The target is a PEP-CTERM protein-sorting domain-containing protein from Pseudomonadota.

Target sequence: MSKLLRTTAFASMLFAALPAAQAATYSFSGMMDSGSLIGETFTGSFSFDDLGLTGIDLEILDLNSLSLSILGTTYTIANADSTPDVSFLNGSFLGLSYSVTTSTLGFSVIPGFSDTSDAFVAYDKLSGGNIVDGQSGFGSIVYLPVPEPESYAMLLAGLGLIGLVARRRTTAA

Starting minibinder sequence: QSILEELAEKLVEQGVDPEELEKFAKDYKAEMKAKGKNVNDVAVFSKMPKKFRKPIYEILKNQ

Structure prediction before any mutation:
Amino acid sequence: MSKLLRTTAFASMLFAALPAAQAATYSFSGMMDSGSLIGETFTGSFSFDDLGLTGIDLEILDLNSLSLSILGTTYTIANADSTPDVSFLNGSFLGLSYSVTTSTLGFSVIPGFSDTSDAFVAYDKLSGGNIVDGQSGFGSIVYLPVPEPESYAMLLAGLGLIGLVARRRTTAA
Amino acid sequence: QSILEELAEKLVEQGVDPEELEKFAKDYKAEMKAKGKNVNDVAVFSKMPKKFRKPIYEILKNQ
């Protein structure tokens, strides 16, 4: 009784709550592949408005938000050397453009040239803002789209409904 | 020694003029310094034209 009523009301709320995509969110992670930081990992996420994408030619979009965690510190848009962005080439996501400079680290996220599989990162170790010779390197990066929390709820509700129907068929027999 | 100098021979083999990339880096750093930011050379990599990204990636992939 209550499950049927919740399912009906949830479906109605899902219809009303199925908005157009408001923002795209991506997570990323990677690892330094060379230099003195070889094997160190980093993680992050960012969001941007994707409603204006046409899928034609190079398209560069500013971010709504960004978080990058590396070596125990979290950086945001406020820490960027210059305005970070994301780019698409003929509708194919290329990746994030972001860099940050501290007294001990220069770190750069470089978008790909055909898709995200050829994106990479680079870093310099610094001392007093100067490069420490022999300690620079490059790394790899992987991007994943992040579904919105409301989408998770609707997906789980849909799977729950399907499972309930399947159980009724199996059990009733 | 800069990352560009370390890659110079391999960049030439890939058909890249490393002096052109160094000029881009110098110009970008000067622009940022005029805006009050002292950025590391590596910051240039995130803003460099696509023609430089592919050769660098190919060098890294083959290491």
């Amino acid at each position: 009784m209550s499950k049927l009523l919740r399912t009906t009301a949830f479906a109605s709320m899902l219809f009303a709550a199925l908005p157009a995509a408001q923002a795209a969110t991506y997570s990323f992670s990677g690892m330094m592949d060379s230099g003195s930081l070889i094997g160190e990992t980093f993680t992050g996420s960012f969001s941007f408005d994707d409603l204006g994408l046409t899928g034609i030619d190079l398209e560069i979009l500013d971010l709504n938000s960004l978080s990058l965690s590396i070596l125990g510190t979290t950086y945001t848009i406020a820490n960027a050397d210059s305005t970070p962005d994301v780019s698409f080439l003929n509708g194919s996501f290329l990746g994030l453009s972001y860099s940050v400079t501290t007294s001990t680290l220069g770190f750069s996220v470089i978008p790909g040239f055909s898709d995200t599989s050829d994106a990479f990162v680079a870093y310099d170790k610094l001392s007093g803002g100067n490069i420490v010779d022999g300690q620079s390197g490059f790394g790899s990066i992987v991007y994943l789209p992040v579904p919105e929390p409301e989408s998770y709820a609707m997906l789980l509700a849909g799977l729950g409904l399907i499972g309930l129907v399947a159980r009724r068929r199996t059990t009733a027999a | 020694q800069s990352i560009l100098e370390e890659l110079a021979e391999k960049l030439v083999e890939q058909g890249v003029d490393p002096e052109e990339l160094e000029k881009f880096a110098k110009d970008y750093k000067a622009e940022m310094k005029a805006k009050g930011k002292n950025v590391n050379d590596v910051a240039v990599f995130s803003k460099m034209p696509k023609k430089f990204r592919k050769p660098i990636y190919e060098i890294l992939k083959n290491q």

All structures and effects on binding described here were computed, not measured.

## Design 1: K50L

K50L, in the binder's fourth helix, was predicted to improve binding. Lysine had rested against target F113; leucine kept that contact and also reached target L89. An uncharged side chain probably suited these hydrophobic neighbors better, although binder A43 and R53 lost contact with target D81 and I110, respectively. This design became the running best.

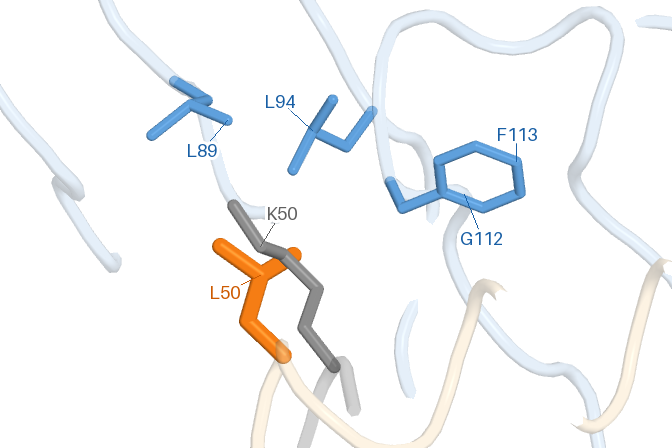
K50L near target L89, L94 and F113, with the old side chain in gray, the new one in orange and target residues in blue. Throughout, dashed lines are the polar contacts of just the one model drawn; only those that persist from model to model count as bonds in the text.

## Design 2: L7D and V39E

Together, L7D in helix 1 and V39E in the loop before helix 3 were computed to be strongly unfavorable. Binder L7 had lacked a stable partner in the running best, while V39 lay against target D81. The variant could not be placed reliably on the target. Glutamate may have repelled D81, or aspartate may have destabilized the binder's fold. Neither was kept.

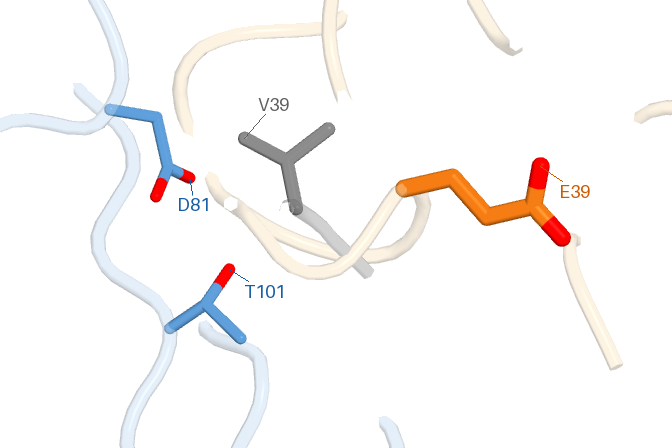
V39E near target D81 and T101, with the variant superimposed on the earlier design's pose.

## Design 3: N40S and L60V

Predicted binding improved with N40S in the same loop and L60V in helix 4. Serine preserved the backbone hydrogen bond to target T101 but gave up asparagine's contacts with target G106 and D124. Valine, like leucine, touched target F120 and F138. Elsewhere, binder D41 met target I131, and binder Y57 met target F120. Smaller side chains may have let their neighbors settle closer, though neither substitution could be credited alone. Both entered the running best.

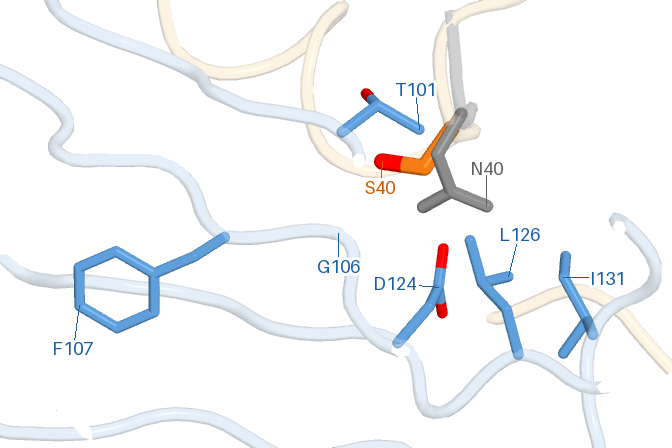
N40S among target T101, G106, D124 and I131.

## Design 4: Y57F

Y57F, in helix 4, left predicted binding essentially unchanged. Either ring lay against target F113, D118 and F120, suggesting that the tyrosine hydroxyl added little. The running best retained tyrosine.

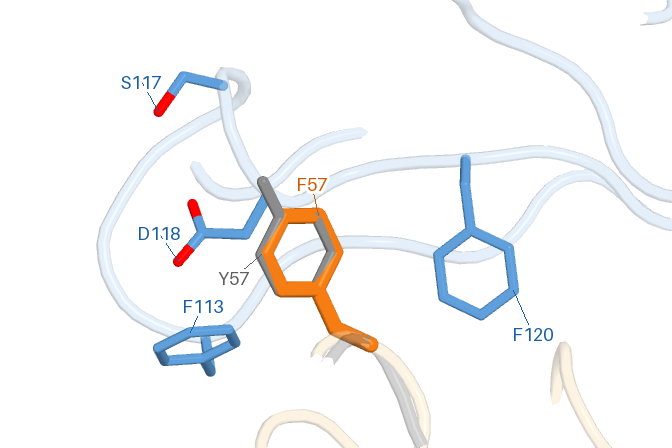
Y57F beside target F113, S117, D118 and F120.

## Design 5: F45L

The helix 3 substitution F45L was computed to be favorable. Phenylalanine had touched target I110, A122 and F138, whereas leucine reached only I110. Binder S40 gained contact with target D124, but binder S46 lost its backbone hydrogen bond to target S108, and binder L50 left target L89 and F113. These mostly lost contacts did not explain the gain; perhaps the smaller side chain fitted more easily against the target's strands. L45 was carried forward.

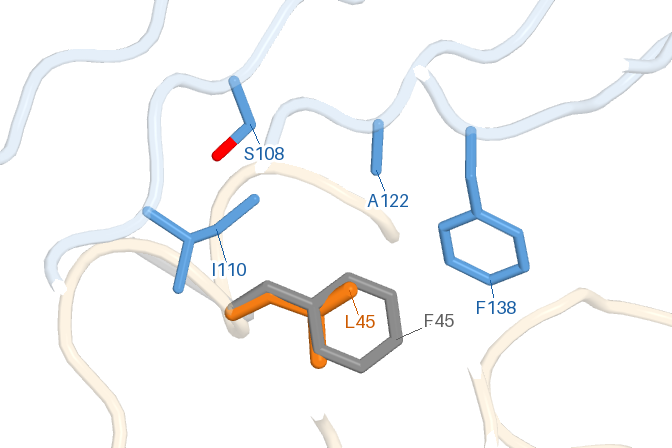
F45L with target S108, I110, A122 and F138.

## Design 6: D41E and L50N

Combining D41E in helix 3 with L50N in helix 4 was predicted to impair binding. Glutamate stayed against target I131 and avoided aspartate's close approach to the like-charged target D124, but lost the backbone hydrogen bond to that residue. Binder L50 had by now settled against target L58, whereas asparagine found no lasting partner. Losing either the bond or the hydrophobic contact could have been responsible, and both substitutions were dropped.

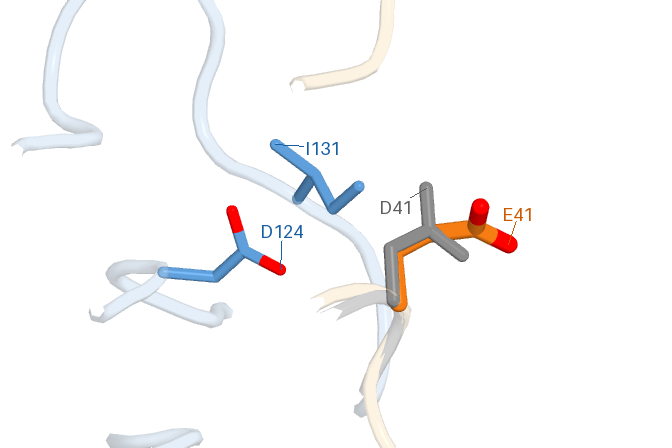
D41E next to target D124 and I131.

## Design 7: V42N and L50M

V42N in helix 3 and L50M in helix 4 were computed to be roughly neutral as a pair. Valine had nestled against target G106 to S108 and A122 to D124. Asparagine occupied the same site and added hydrogen bonds to target G106, F107, S108 and D124, while methionine kept target L58 and added F113. The new bonds may only have repaid the cost of stripping water from a polar group. The running best stood.

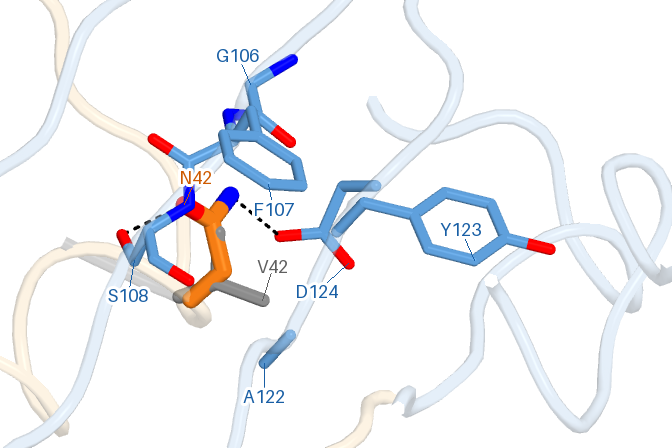
V42N amid target G106, F107, S108, A122, Y123 and D124.

## Design 8: K37D

Reversing a loop charge with K37D made little difference to predicted binding. Lysine had hydrogen-bonded to the backbone of target A80 and D81, while aspartate only grazed D81. Those bonds were apparently dispensable, perhaps because water could replace them. The substitution was not adopted.

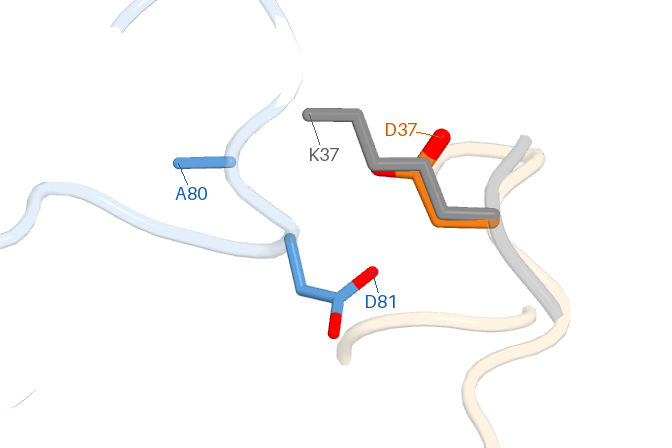
K37D alongside target A80 and D81.

## Design 9: V39L and Y57K

The loop substitution V39L, made with Y57K in helix 4, was computed to be unfavorable. Each position kept its partners: target D81 for leucine, and target F113, D118 and F120 for lysine. Binder Y28 and K37, however, lost contacts with target S82 and D81, respectively, while the binder's N-terminal end gained others. Lysine may have replaced an aromatic ring poorly beside phenylalanines, or leucine may have crowded the loop. Neither was retained.

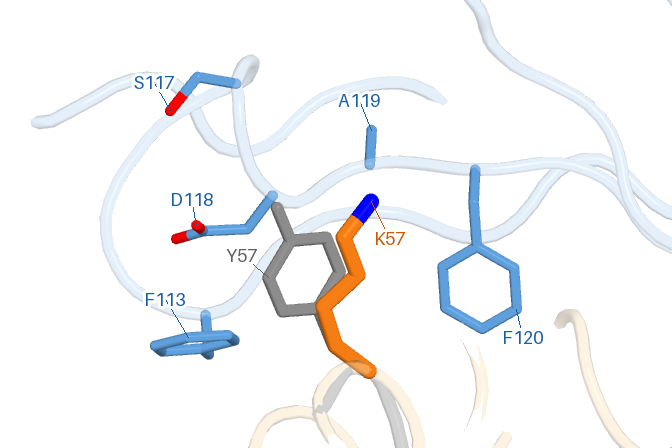
Y57K near target F113, D118 and F120.

## Design 10: Q1E and V60F

Predicted binding was impaired by Q1E at the N-terminus together with V60F in helix 4. Binder position 1 kept its backbone hydrogen bond to target D133. Phenylalanine retained valine's partners, target F120 and F138, and extended to target D33 and G139. The ring may have been too bulky, or glutamate unwelcome near the acidic D133. The running best stayed as it was.

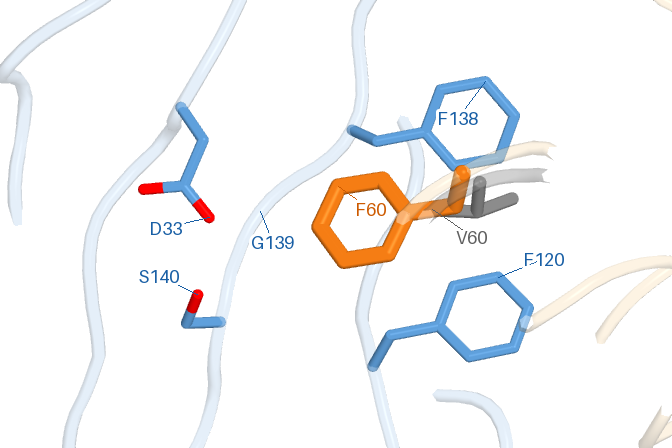
V60F with target D33, F120, F138 and G139.

## Design 11: S40I and R53H

S40I in the loop and R53H in helix 4 were jointly computed to be unfavorable. Isoleucine touched target L126 in place of D124 and lost the backbone hydrogen bond to target T101. Histidine bonded to the backbone of target P111 and touched F113, but lacked arginine's hydrogen bonds to target S87 and G112, plausibly for want of reach. Binder D41 also lost its backbone bond to target D124. Either substitution could have done the harm, and both were discarded.

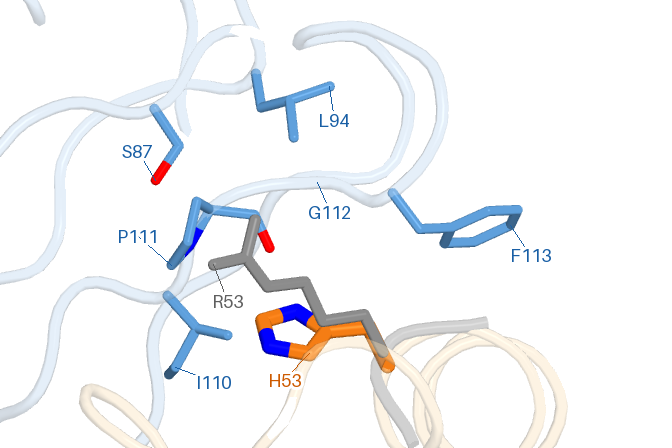
R53H among target S87, P111, G112 and F113.

## Design 12: S40N and V60L

Restoring the starting residues with S40N in the loop and V60L in helix 4 was predicted to impair binding. This time asparagine touched target I131 and lacked the backbone bond to target T101. Leucine still met target F120 and F138, but binder I3 and L7 both lost F138. The result agreed with design 3, again without separating the positions, and the running best kept the smaller pair.

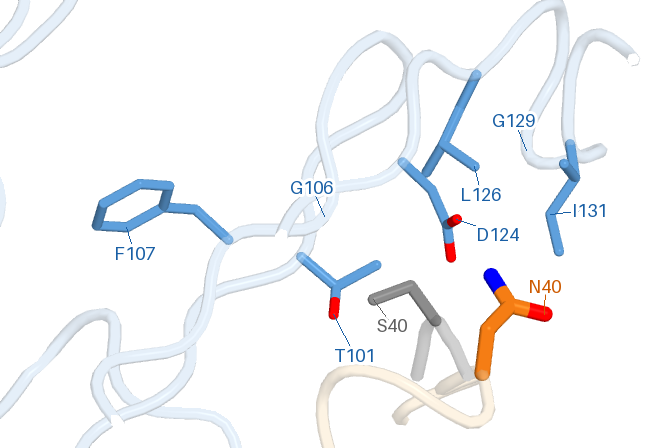
S40N near target T101, D124, L126 and I131.

## Design 13: Q1R and Y28R

Q1R at the N-terminus plus Y28R in helix 2 was computed to be highly unfavorable. The backbone bond from binder position 1 to target D133 survived. Tyrosine had leaned on and hydrogen-bonded to target S82, whereas R28 made no persistent contact. Binder S40 and D41 also lost interactions with target D124, and a new salt bridge from binder K37 to target D81 evidently did not compensate. Losing tyrosine was a plausible cause, though it was not tested alone. Both arginines were set aside.

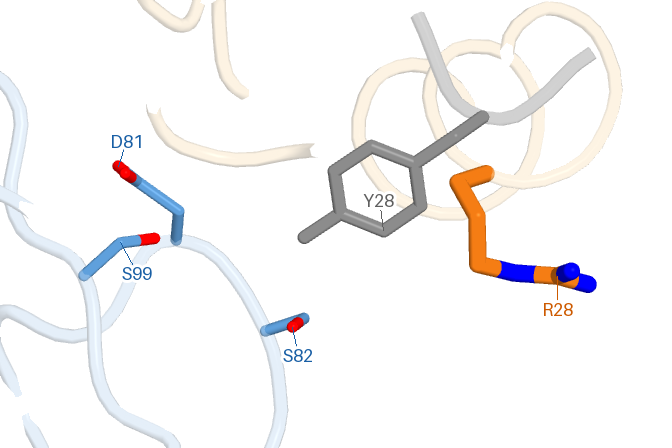
Y28R beside target D81, S82 and S99.

## Design 14: V42A

Trimming a helix 3 side chain with V42A had no clear effect on predicted binding. Alanine touched less of the target, retaining A122 and Y123, but preserved the backbone hydrogen bonds to target S108 and D124. As in design 7, the backbone seemed to matter more here than the side chain. Valine stayed in the running best.

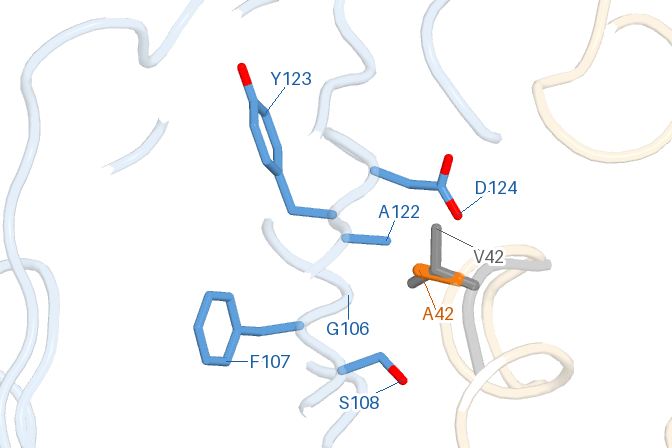
V42A with target S108, A122, Y123 and D124.

## Design 15: L45F and K47N

L45F and K47N, both in helix 3, were predicted to impair binding severely. Phenylalanine, like leucine, touched target I110. Lysine had formed a salt bridge with target D85 and a hydrogen bond to the backbone of target T83; asparagine instead touched target S82 and bonded to S99. The binder shifted, gaining contacts through helix 1 and losing some through helix 2. Design 5 had already favored leucine over phenylalanine, and losing the salt bridge probably added to the cost. Neither substitution was kept.

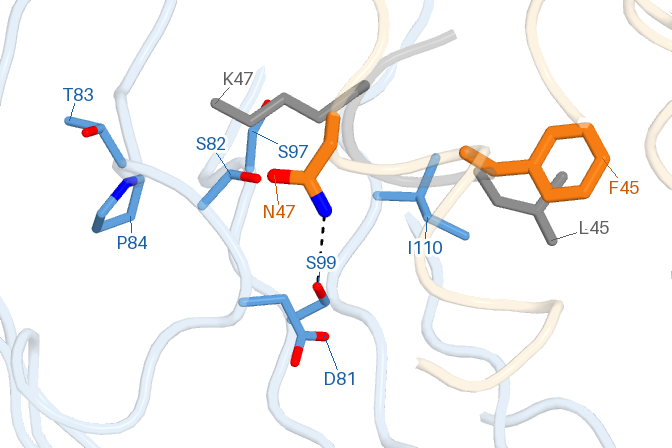
K47N and L45F near target S82, T83, S99 and I110.

## Design 16: S46D

S46D, in helix 3, was computed to be about neutral. Aspartate kept serine's backbone hydrogen bond to target S97 and added bonds to target S97, Y98, S99 and S108. Meanwhile, binder S40 and V42 lost their hold on target D124. Those losses, or the cost of partly burying a charge, may have cancelled the gains. Serine remained.

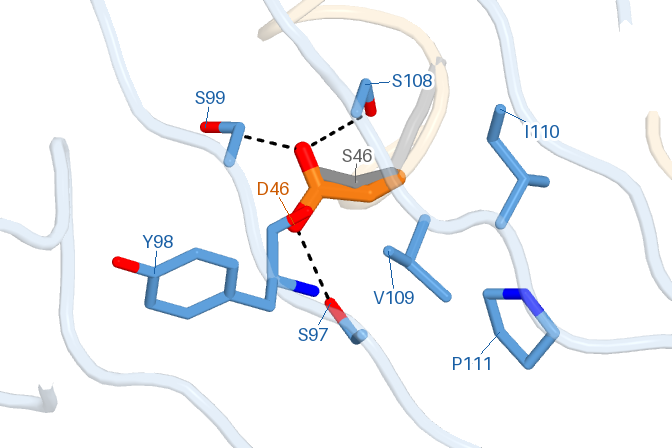
S46D among target S97, Y98, S99, S108 and I110.

## The final design

The best overall was design 5, which carried N40S, F45L, K50L and L60V. It was predicted to bind far better than the starting design, and its interface was modelled with confidence.

Final sequence: QSILEELAEKLVEQGVDPEELEKFAKDYKAEMKAKGKNVSDVAVLSKMPLKFRKPIYEIVKNQ

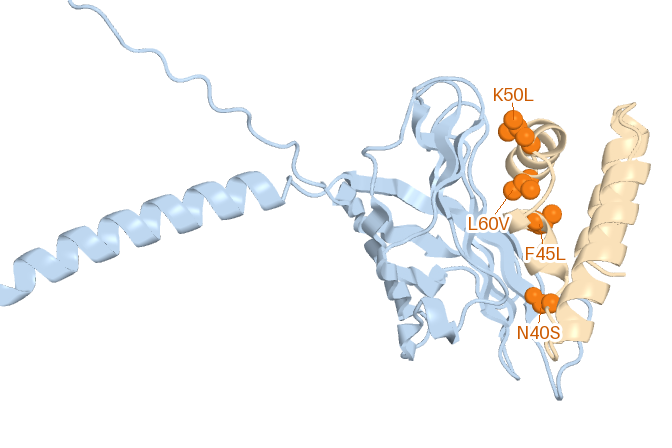
The final complex, with the target in pale blue, the binder in pale orange and the side chains that differ from the start as orange spheres.

The predictions favored a binder whose third helix and preceding loop made backbone hydrogen bonds to the target's strands: S40 to target T101, D41 and V42 to target D124, V42 to target S108, and S46 to target S97. Leucine was preferred to phenylalanine at binder position 45, and to lysine at 50. The compact pair of S40 and V60 was preferred to asparagine and leucine. Binder positions 37, 42 and 46 were tolerant, and extra hydrogen bonds at 42 or 46 brought no predicted gain.

Less certainly, because the evidence came from paired substitutions, the predictions favored keeping binder K47 opposite target D85, the long R53 reaching target S87 and G112, Y28 against target S82, and an aromatic ring at 57 beside target F113 and F120. With the same caution, they argued against acidic residues at binder positions 7 and 39, asparagine at 47 or 50, arginine at 28, and added bulk at 40 or 60.